Client: The target is an actinomycete protein of the quercetin dioxygenase-like cupin family, possibly just one domain of it.

Target sequence: MTSRSATGTGPAGRTAREADEARVLCDTRALAESPPLPGGVLWKLAESGRQLDANVVRLAPGDRITAHTETQLDVMLLVVSGDGVLGAGPADEPRPLTEGALAWLPHGAPRSITAGETGLTYVTVHPRRPGMRIGTRPGT

Starting nanobody, numbered sequentially along the chain: DVQLQASGGGSVQAGGSLRLSCVASQNISSFIYMGWYRQVPGSQRERVALIVSTVPEYAGSVEGRFTISRDNAKNSIYLQMNNLKPEDSAVYYCRAFRRNDYWGQGTQVTVSS

Computed backbone of the complex, before any changes:
Amino acid sequence: MTSRSATGTGPAGRTAREADEARVLCDTRALAESPPLPGGVLWKLAESGRQLDANVVRLAPGDRITAHTETQLDVMLLVVSGDGVLGAGPADEPRPLTEGALAWLPHGAPRSITAGETGLTYVTVHPRRPGMRIGTRPGT
Amino acid sequence: DVQLQASGGGSVQAGGSLRLSCVASQNISSFIYMGWYRQVPGSQRERVALIVSTVPEYAGSVEGRFTISRDNAKNSIYLQMNNLKPEDSAVYYCRAFRRNDYWGQGTQVTVSS
């Protein structure tokens, strides 16, 4: 029994209690099936007090995040659906991104992401920072 | 299994053009990427061009002279090679990747000065 049910006249206390508890935040596969914006952020972690930032991102078929370098934060990237190519390293072999792939994007390493014919939906997770977005100019 | 057939090689003089073709035995839309590589005897294969969906990428030595393209209806990719130079002489291989790596048999390009 929660404190809301003891005295409450509405659901406001329930909402506050849910924000303080571990919970499922979203279904990333369901997000991948929704109508996406071209190169759009489908979901972003917005919990107050968070130590991490996370985004669910979709790239439409053939879209590209141009080469950029994150200088301060290590980023993990998990492919939810679709496929693409991780690029912009040294002139070397293309690195495929397929469903279930977990990519390591360390600070200081240049990278680009190109979506294949079915598009690419992925999750990024990194330490919290103010204001930066993947694929936002300049170079970030 | 996937089979790739490369063709269109031959001999040309410097400044000439050739168009390479690579025909796949299945829908090329199923591949994550396709590309063209070349090899001179005694050297490792080098990437010439890559295509992911509609997005091409080129080696610096060929950018502006070569164009990769794809035609899903014909299950083919192409390499249009313009302003050919003697250093472009090599065996050219097409490549396709989806979980496995597939290579064509190669086609010889010879550019004489």

What is the site like?

Consultant: Strands carrying the target's V85, P96 and T114 offer a nonpolar patch, bordered by loops with P94 and the acidic D83, D92, E93 and E117. Every structure and binding verdict here comes from computation, not experiment.

Client: I'll name mutations on the binder and their contacts on the target, comparing each variant with the parent, the best design so far. What about S29→A/Y33→F/L50→R/V55→A? S29 grazes E117, Y33 rests on V85 and P94, L50 on P94, and V55 on G62 and T114.

Consultant: It comes out far behind in the prediction, with no reliable pose. Arginine may suit the nonpolar P94 ring poorly.

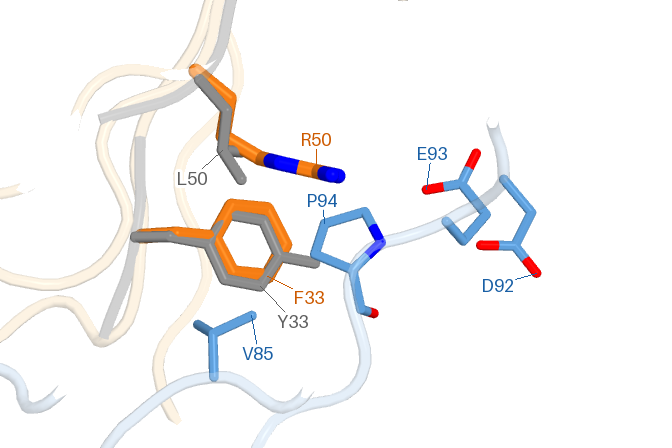
Y33→F/L50→R overlaid on the parent's pose near target V85, D92, E93 and P94, with old side chains gray, new ones orange and target residues blue. These views use one predicted model apiece and draw its polar contacts as dashes; the description keeps to bonds found in a majority of the models.

Client: And V52→L/R95→H? V52 sits against V85 and T114, and R95 forms a salt bridge with E93.

Consultant: Binding is predicted to weaken sharply, and no placement is convincing. Mostly neutral histidine would surrender the bridge, and leucine may crowd the strands.

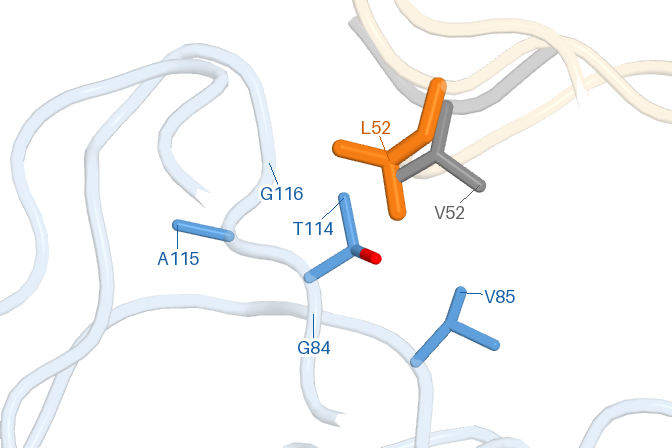
V52→L beside target V85, T114 and G116.

Client: How about S29→D/Y33→G/L50→Q/T54→N? Y33 and L50 share P94, while S29 brushes E117 and T54 brushes G62.

Consultant: It is far less likely to bind, by the model, and finds no settled pose. Glycine and glutamine probably strip the nonpolar cover from P94.

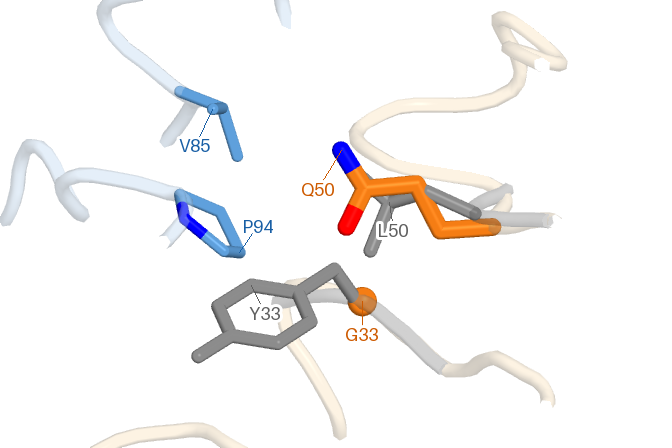
Y33→G/L50→Q overlaid on the parent's pose, with target V85 and P94.

Client: Y33→L/L50→N/S53→H/V55→I? That changes both P94 partners, V55 on G62 and T114, and S53, which lies against G116 and E117.

Consultant: The prediction puts it well behind, without a dependable pose. Losing the aromatic ring or enlarging residue 53 could each be responsible.

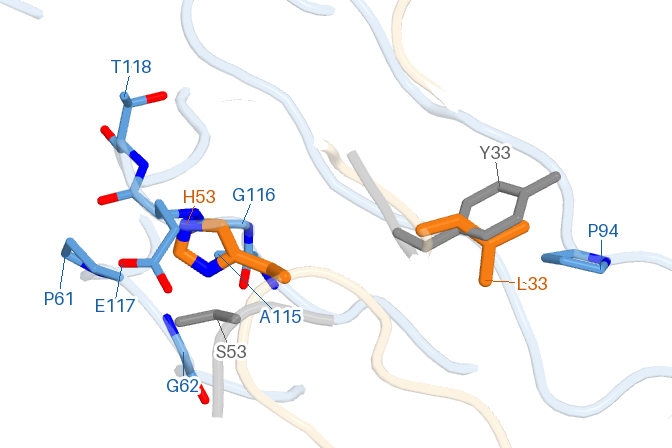
S53→H/Y33→L overlaid on the parent's pose, near target P94, G116 and E117.

Client: What about S53→L/V55→I, at the contacts with G116, E117, G62 and T114?

Consultant: This pair is predicted to weaken binding greatly, leaving the pose uncertain. Target glycines let the binder approach the backbone closely, so extra bulk may not fit.

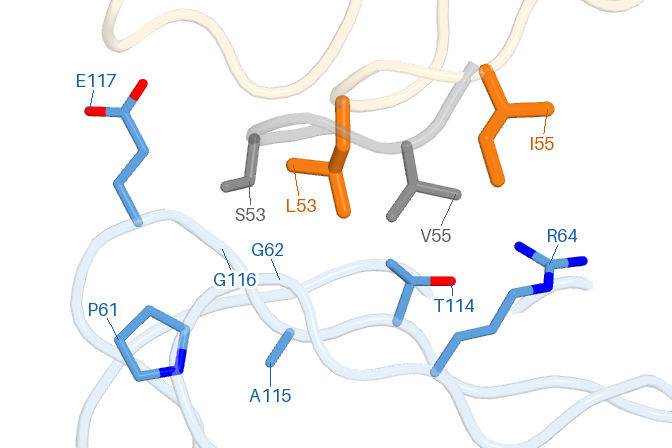
S53→L/V55→I near target G62, T114, G116 and E117.

Client: And I32→N/S53→Q? I32 covers D83, G84 and P96, and S53 meets G116 and E117.

Consultant: By the model it is much less likely to bind, and no clear complex emerges. Asparagine sacrifices nonpolar surface, and glutamine may be too long.

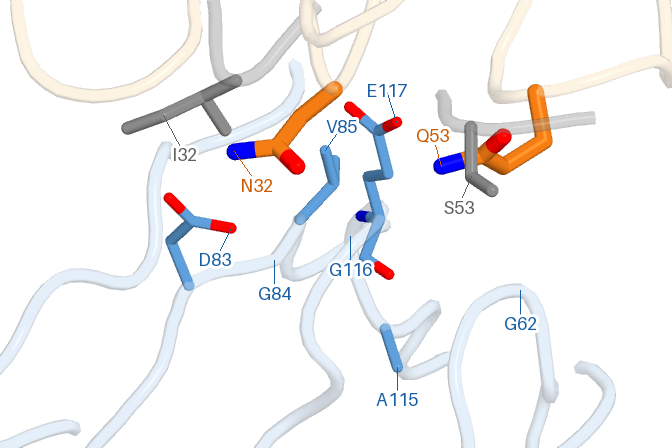
I32→N/S53→Q near target D83, G84, G116 and E117.

Client: S53→Y/T54→S/V55→R/F97→Y? The first three line the patch around G62, T114 and G116, and F97 leans on P96.

Consultant: It falls far behind in the prediction, with no trustworthy pose. I suspect the bulk at 53 and 55, though no mutation is isolated.

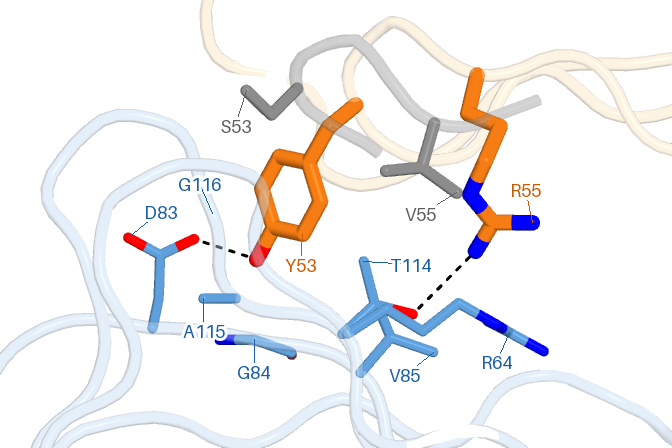
S53→Y/V55→R near target R64, V85, T114 and G116.

Client: And S53→Y/V55→S, replacing the partners of G116, E117, G62 and T114?

Consultant: Predicted binding weakens severely, and the pose is unresolved. A small residue 55 doesn't rescue tyrosine at 53, although serine may cost packing itself.

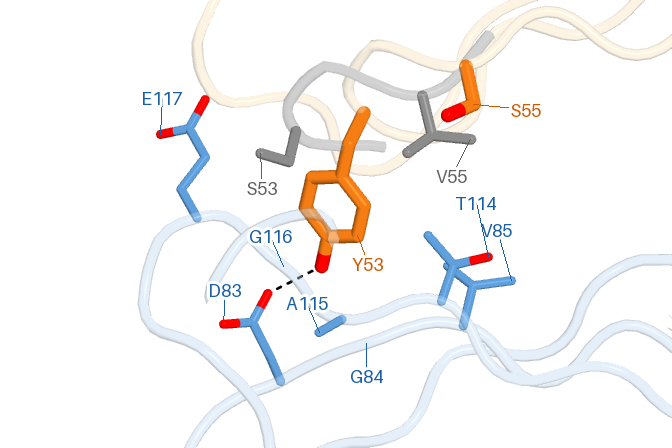
S53→Y/V55→S near target T114, G116 and E117.

Client: What about E57→D/F97→Y? E57 has no lasting contact, and F97 rests on P96.

Consultant: This comes out ahead in the prediction and becomes the parent. D57 forms a salt bridge with the target's R64, while Y97 stays on P96. The shorter acid may be better positioned, but the two mutations share the credit.

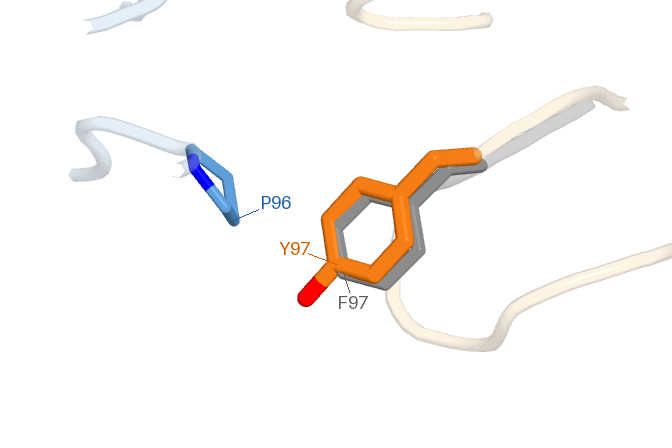
F97→Y against target P96.

Client: S29→E/Y33→R/D57→N/R95→Y? These residues respectively skim E117, cover V85 and P94, bridge to R64 and bridge to E93.

Consultant: The model makes it far less likely to bind and cannot place it reliably. Removing two salt bridges while putting charge on the nonpolar patch probably costs too much.

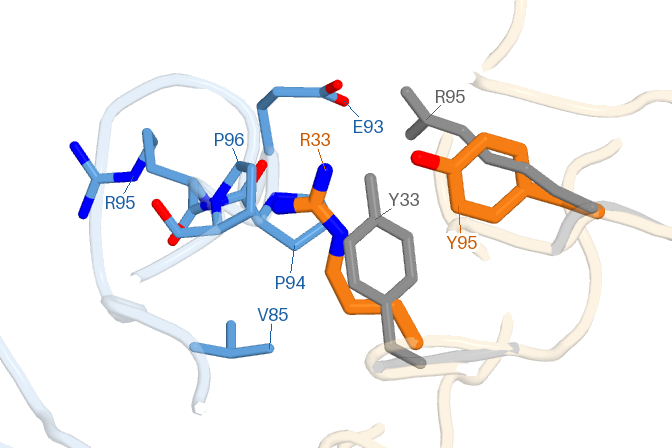
Y33→R/R95→Y overlaid on the parent's pose, near target V85, E93, P94 and P96.

Client: And I32→M/L50→A/V52→G/D57→N? I32 touches D83 and G84, L50 touches P94, V52 touches V85 and T114, and D57 pairs with R64.

Consultant: A large weakening of binding is predicted, with no firm pose. Alanine and glycine would likely hollow out the interface's center.

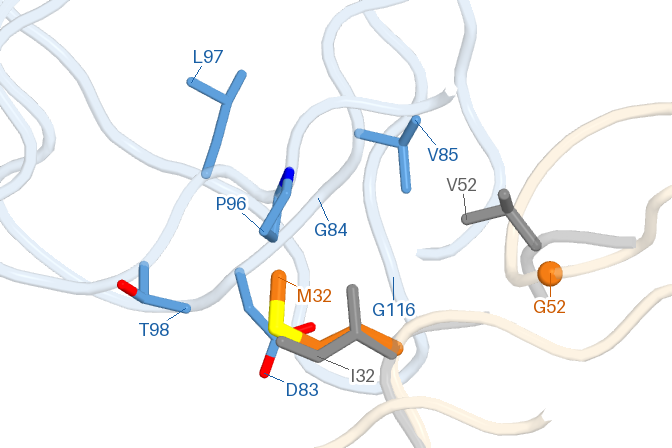
I32→M/V52→G overlaid on the parent's pose, near target D83, G84 and V85.

Client: How about S29→L/Y33→F/S53→A/P56→G? S29 grazes E117, Y33 covers V85 and P94, S53 meets G116 and E117, and P56 skims R64.

Consultant: It is more likely to bind, by the model, so all four carry into the new parent. L29 now packs against E117, and F33, A53 and G56 keep their predecessors' contacts, though the binder's I32 loses G84. Leucine plausibly adds buried surface while the ring at 33 and the small size at 53 are preserved.

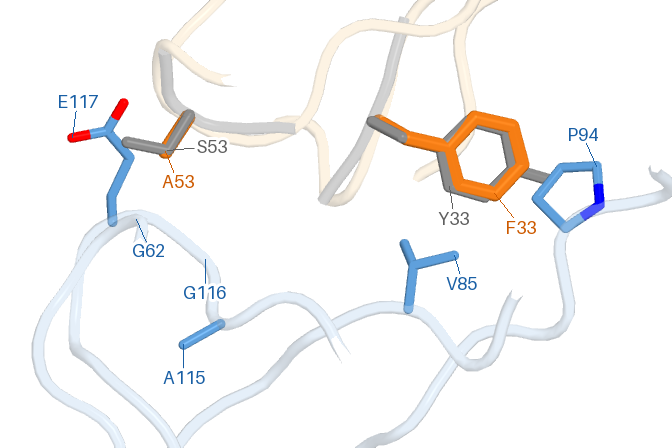
S53→A/Y33→F near target V85, P94, G116 and E117.

Client: I32→Y/V55→I/D57→N/R95→E? I32 touches D83, V55 touches G62 and T114, and D57 and R95 bridge to R64 and E93.

Consultant: It lands far behind in the prediction, lacking a credible pose. Both bridges would go, and glutamate probably repels the target's E93.

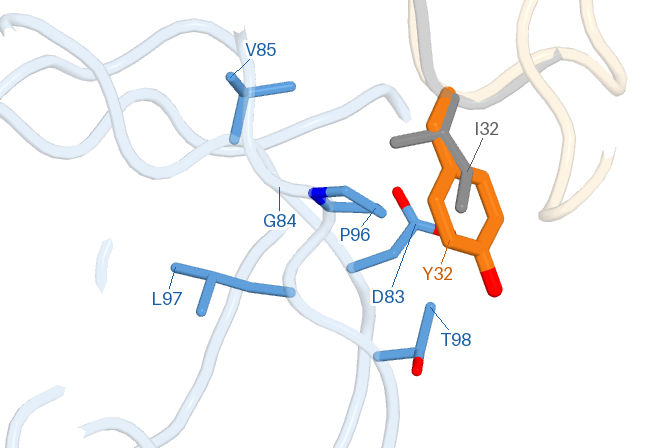
I32→Y overlaid on the parent's pose, near target D83, G84 and P96.

Client: And S30→R/G56→P/N100→S/D101→S? G56 skims R64, and the others make no stable contact.

Consultant: It comes out about level in the prediction, so the parent stays. P56 also skims R64 and the other three remain unengaged. The binder's I32 regains G84, while D57 loses its bridge, suggesting that pairing is dispensable.

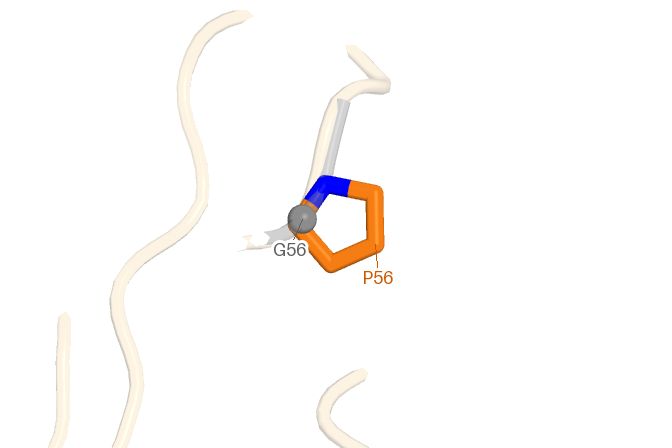
G56→P, with no target residue near enough to draw.

Client: F33→I/A59→N/R95→I/Y97→D? F33 covers V85 and P94, A59 brushes D92, R95 bridges to E93, and Y97 rests on P96.

Consultant: These are predicted to weaken binding drastically, and no pose is convincing. Both target prolines lose their aromatic partners and E93 its countercharge, which probably explains it.

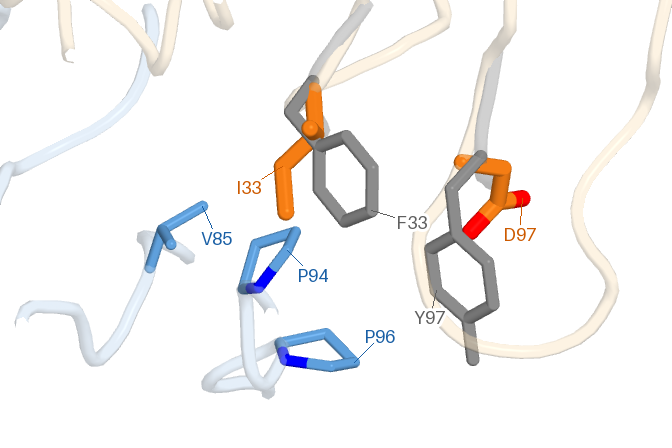
F33→I/Y97→D overlaid on the parent's pose, with target V85, P94 and P96.

Client: What about I32→Q/D57→E, where I32 touches D83 and D57 pairs with R64?

Consultant: It is less likely to bind, by the model. E57 keeps the bridge, while Q32 only brushes the target's D83 to V85 and P96 to T98. Trading firm packing for glancing contacts may be the cost, though the longer acid could contribute.

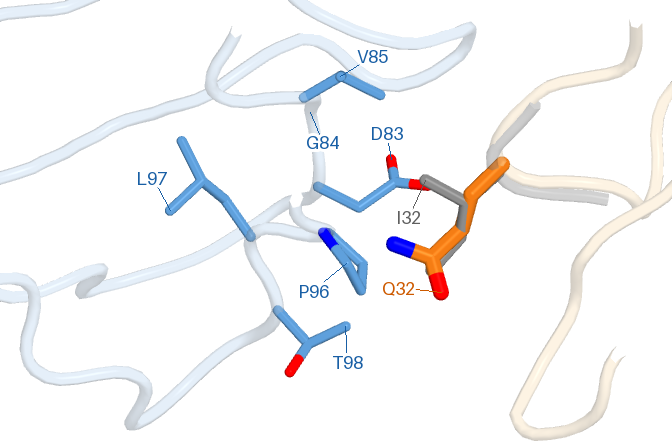
I32→Q near target D83, G84, V85, P96, L97 and T98.

Client: And L29→H/F33→I? L29 lies on E117, and F33 on V85 and P94.

Consultant: The prediction leaves it far behind. H29 still meets E117, but I33 keeps only V85. The binder's R47 loses its packing and salt bridge with D92, while its Y37 gains a hydrogen bond to E93 and its I32 touches G84. Losing the ring over P94 may shift the interface.

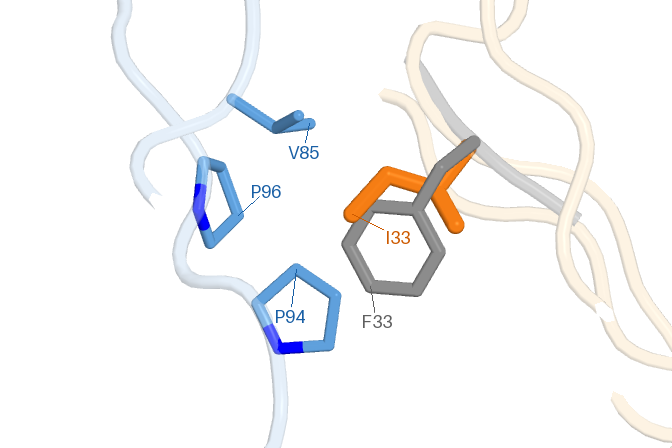
F33→I with target V85, P94 and P96.

Client: Which design is best overall?

Consultant: The one carrying S29→L/Y33→F/S53→A/P56→G/E57→D/F97→Y. It is far more likely to bind than the start, by the model, and its predicted interface is confident.

Final sequence: DVQLQASGGGSVQAGGSLRLSCVASQNILSFIFMGWYRQVPGSQRERVALIVATVGDYAGSVEGRFTISRDNAKNSIYLQMNNLKPEDSAVYYCRAYRRNDYWGQGTQVTVSS

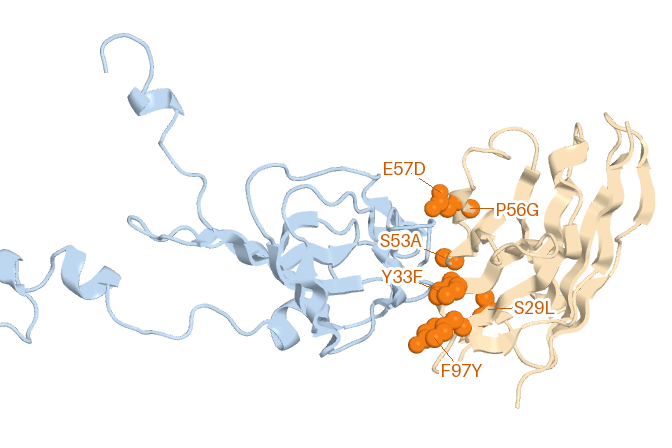
The final complex, with the target pale blue, the binder pale orange and side chains that differ from the start as orange spheres.

Client: So what does this target want?

Consultant: The predictions favor aromatic rings at binder positions 33 and 97, over the target's V85, P94 and P96, supported by aliphatic I32, L50, V52 and V55. They favor a small residue at 53 against target G116, and leucine at 29 against E117. Binder arginines 47, 70 and 95 pair with the target's D92, E117 and E93, while aspartate at 57 can reach R64, though that bridge appears optional.

They disfavor bulk at 53, polar or shrunken residues in the nonpolar center, and losing the ring at 33 or the positive charge at 95. Every variant changes several residues, so these preferences remain inferences.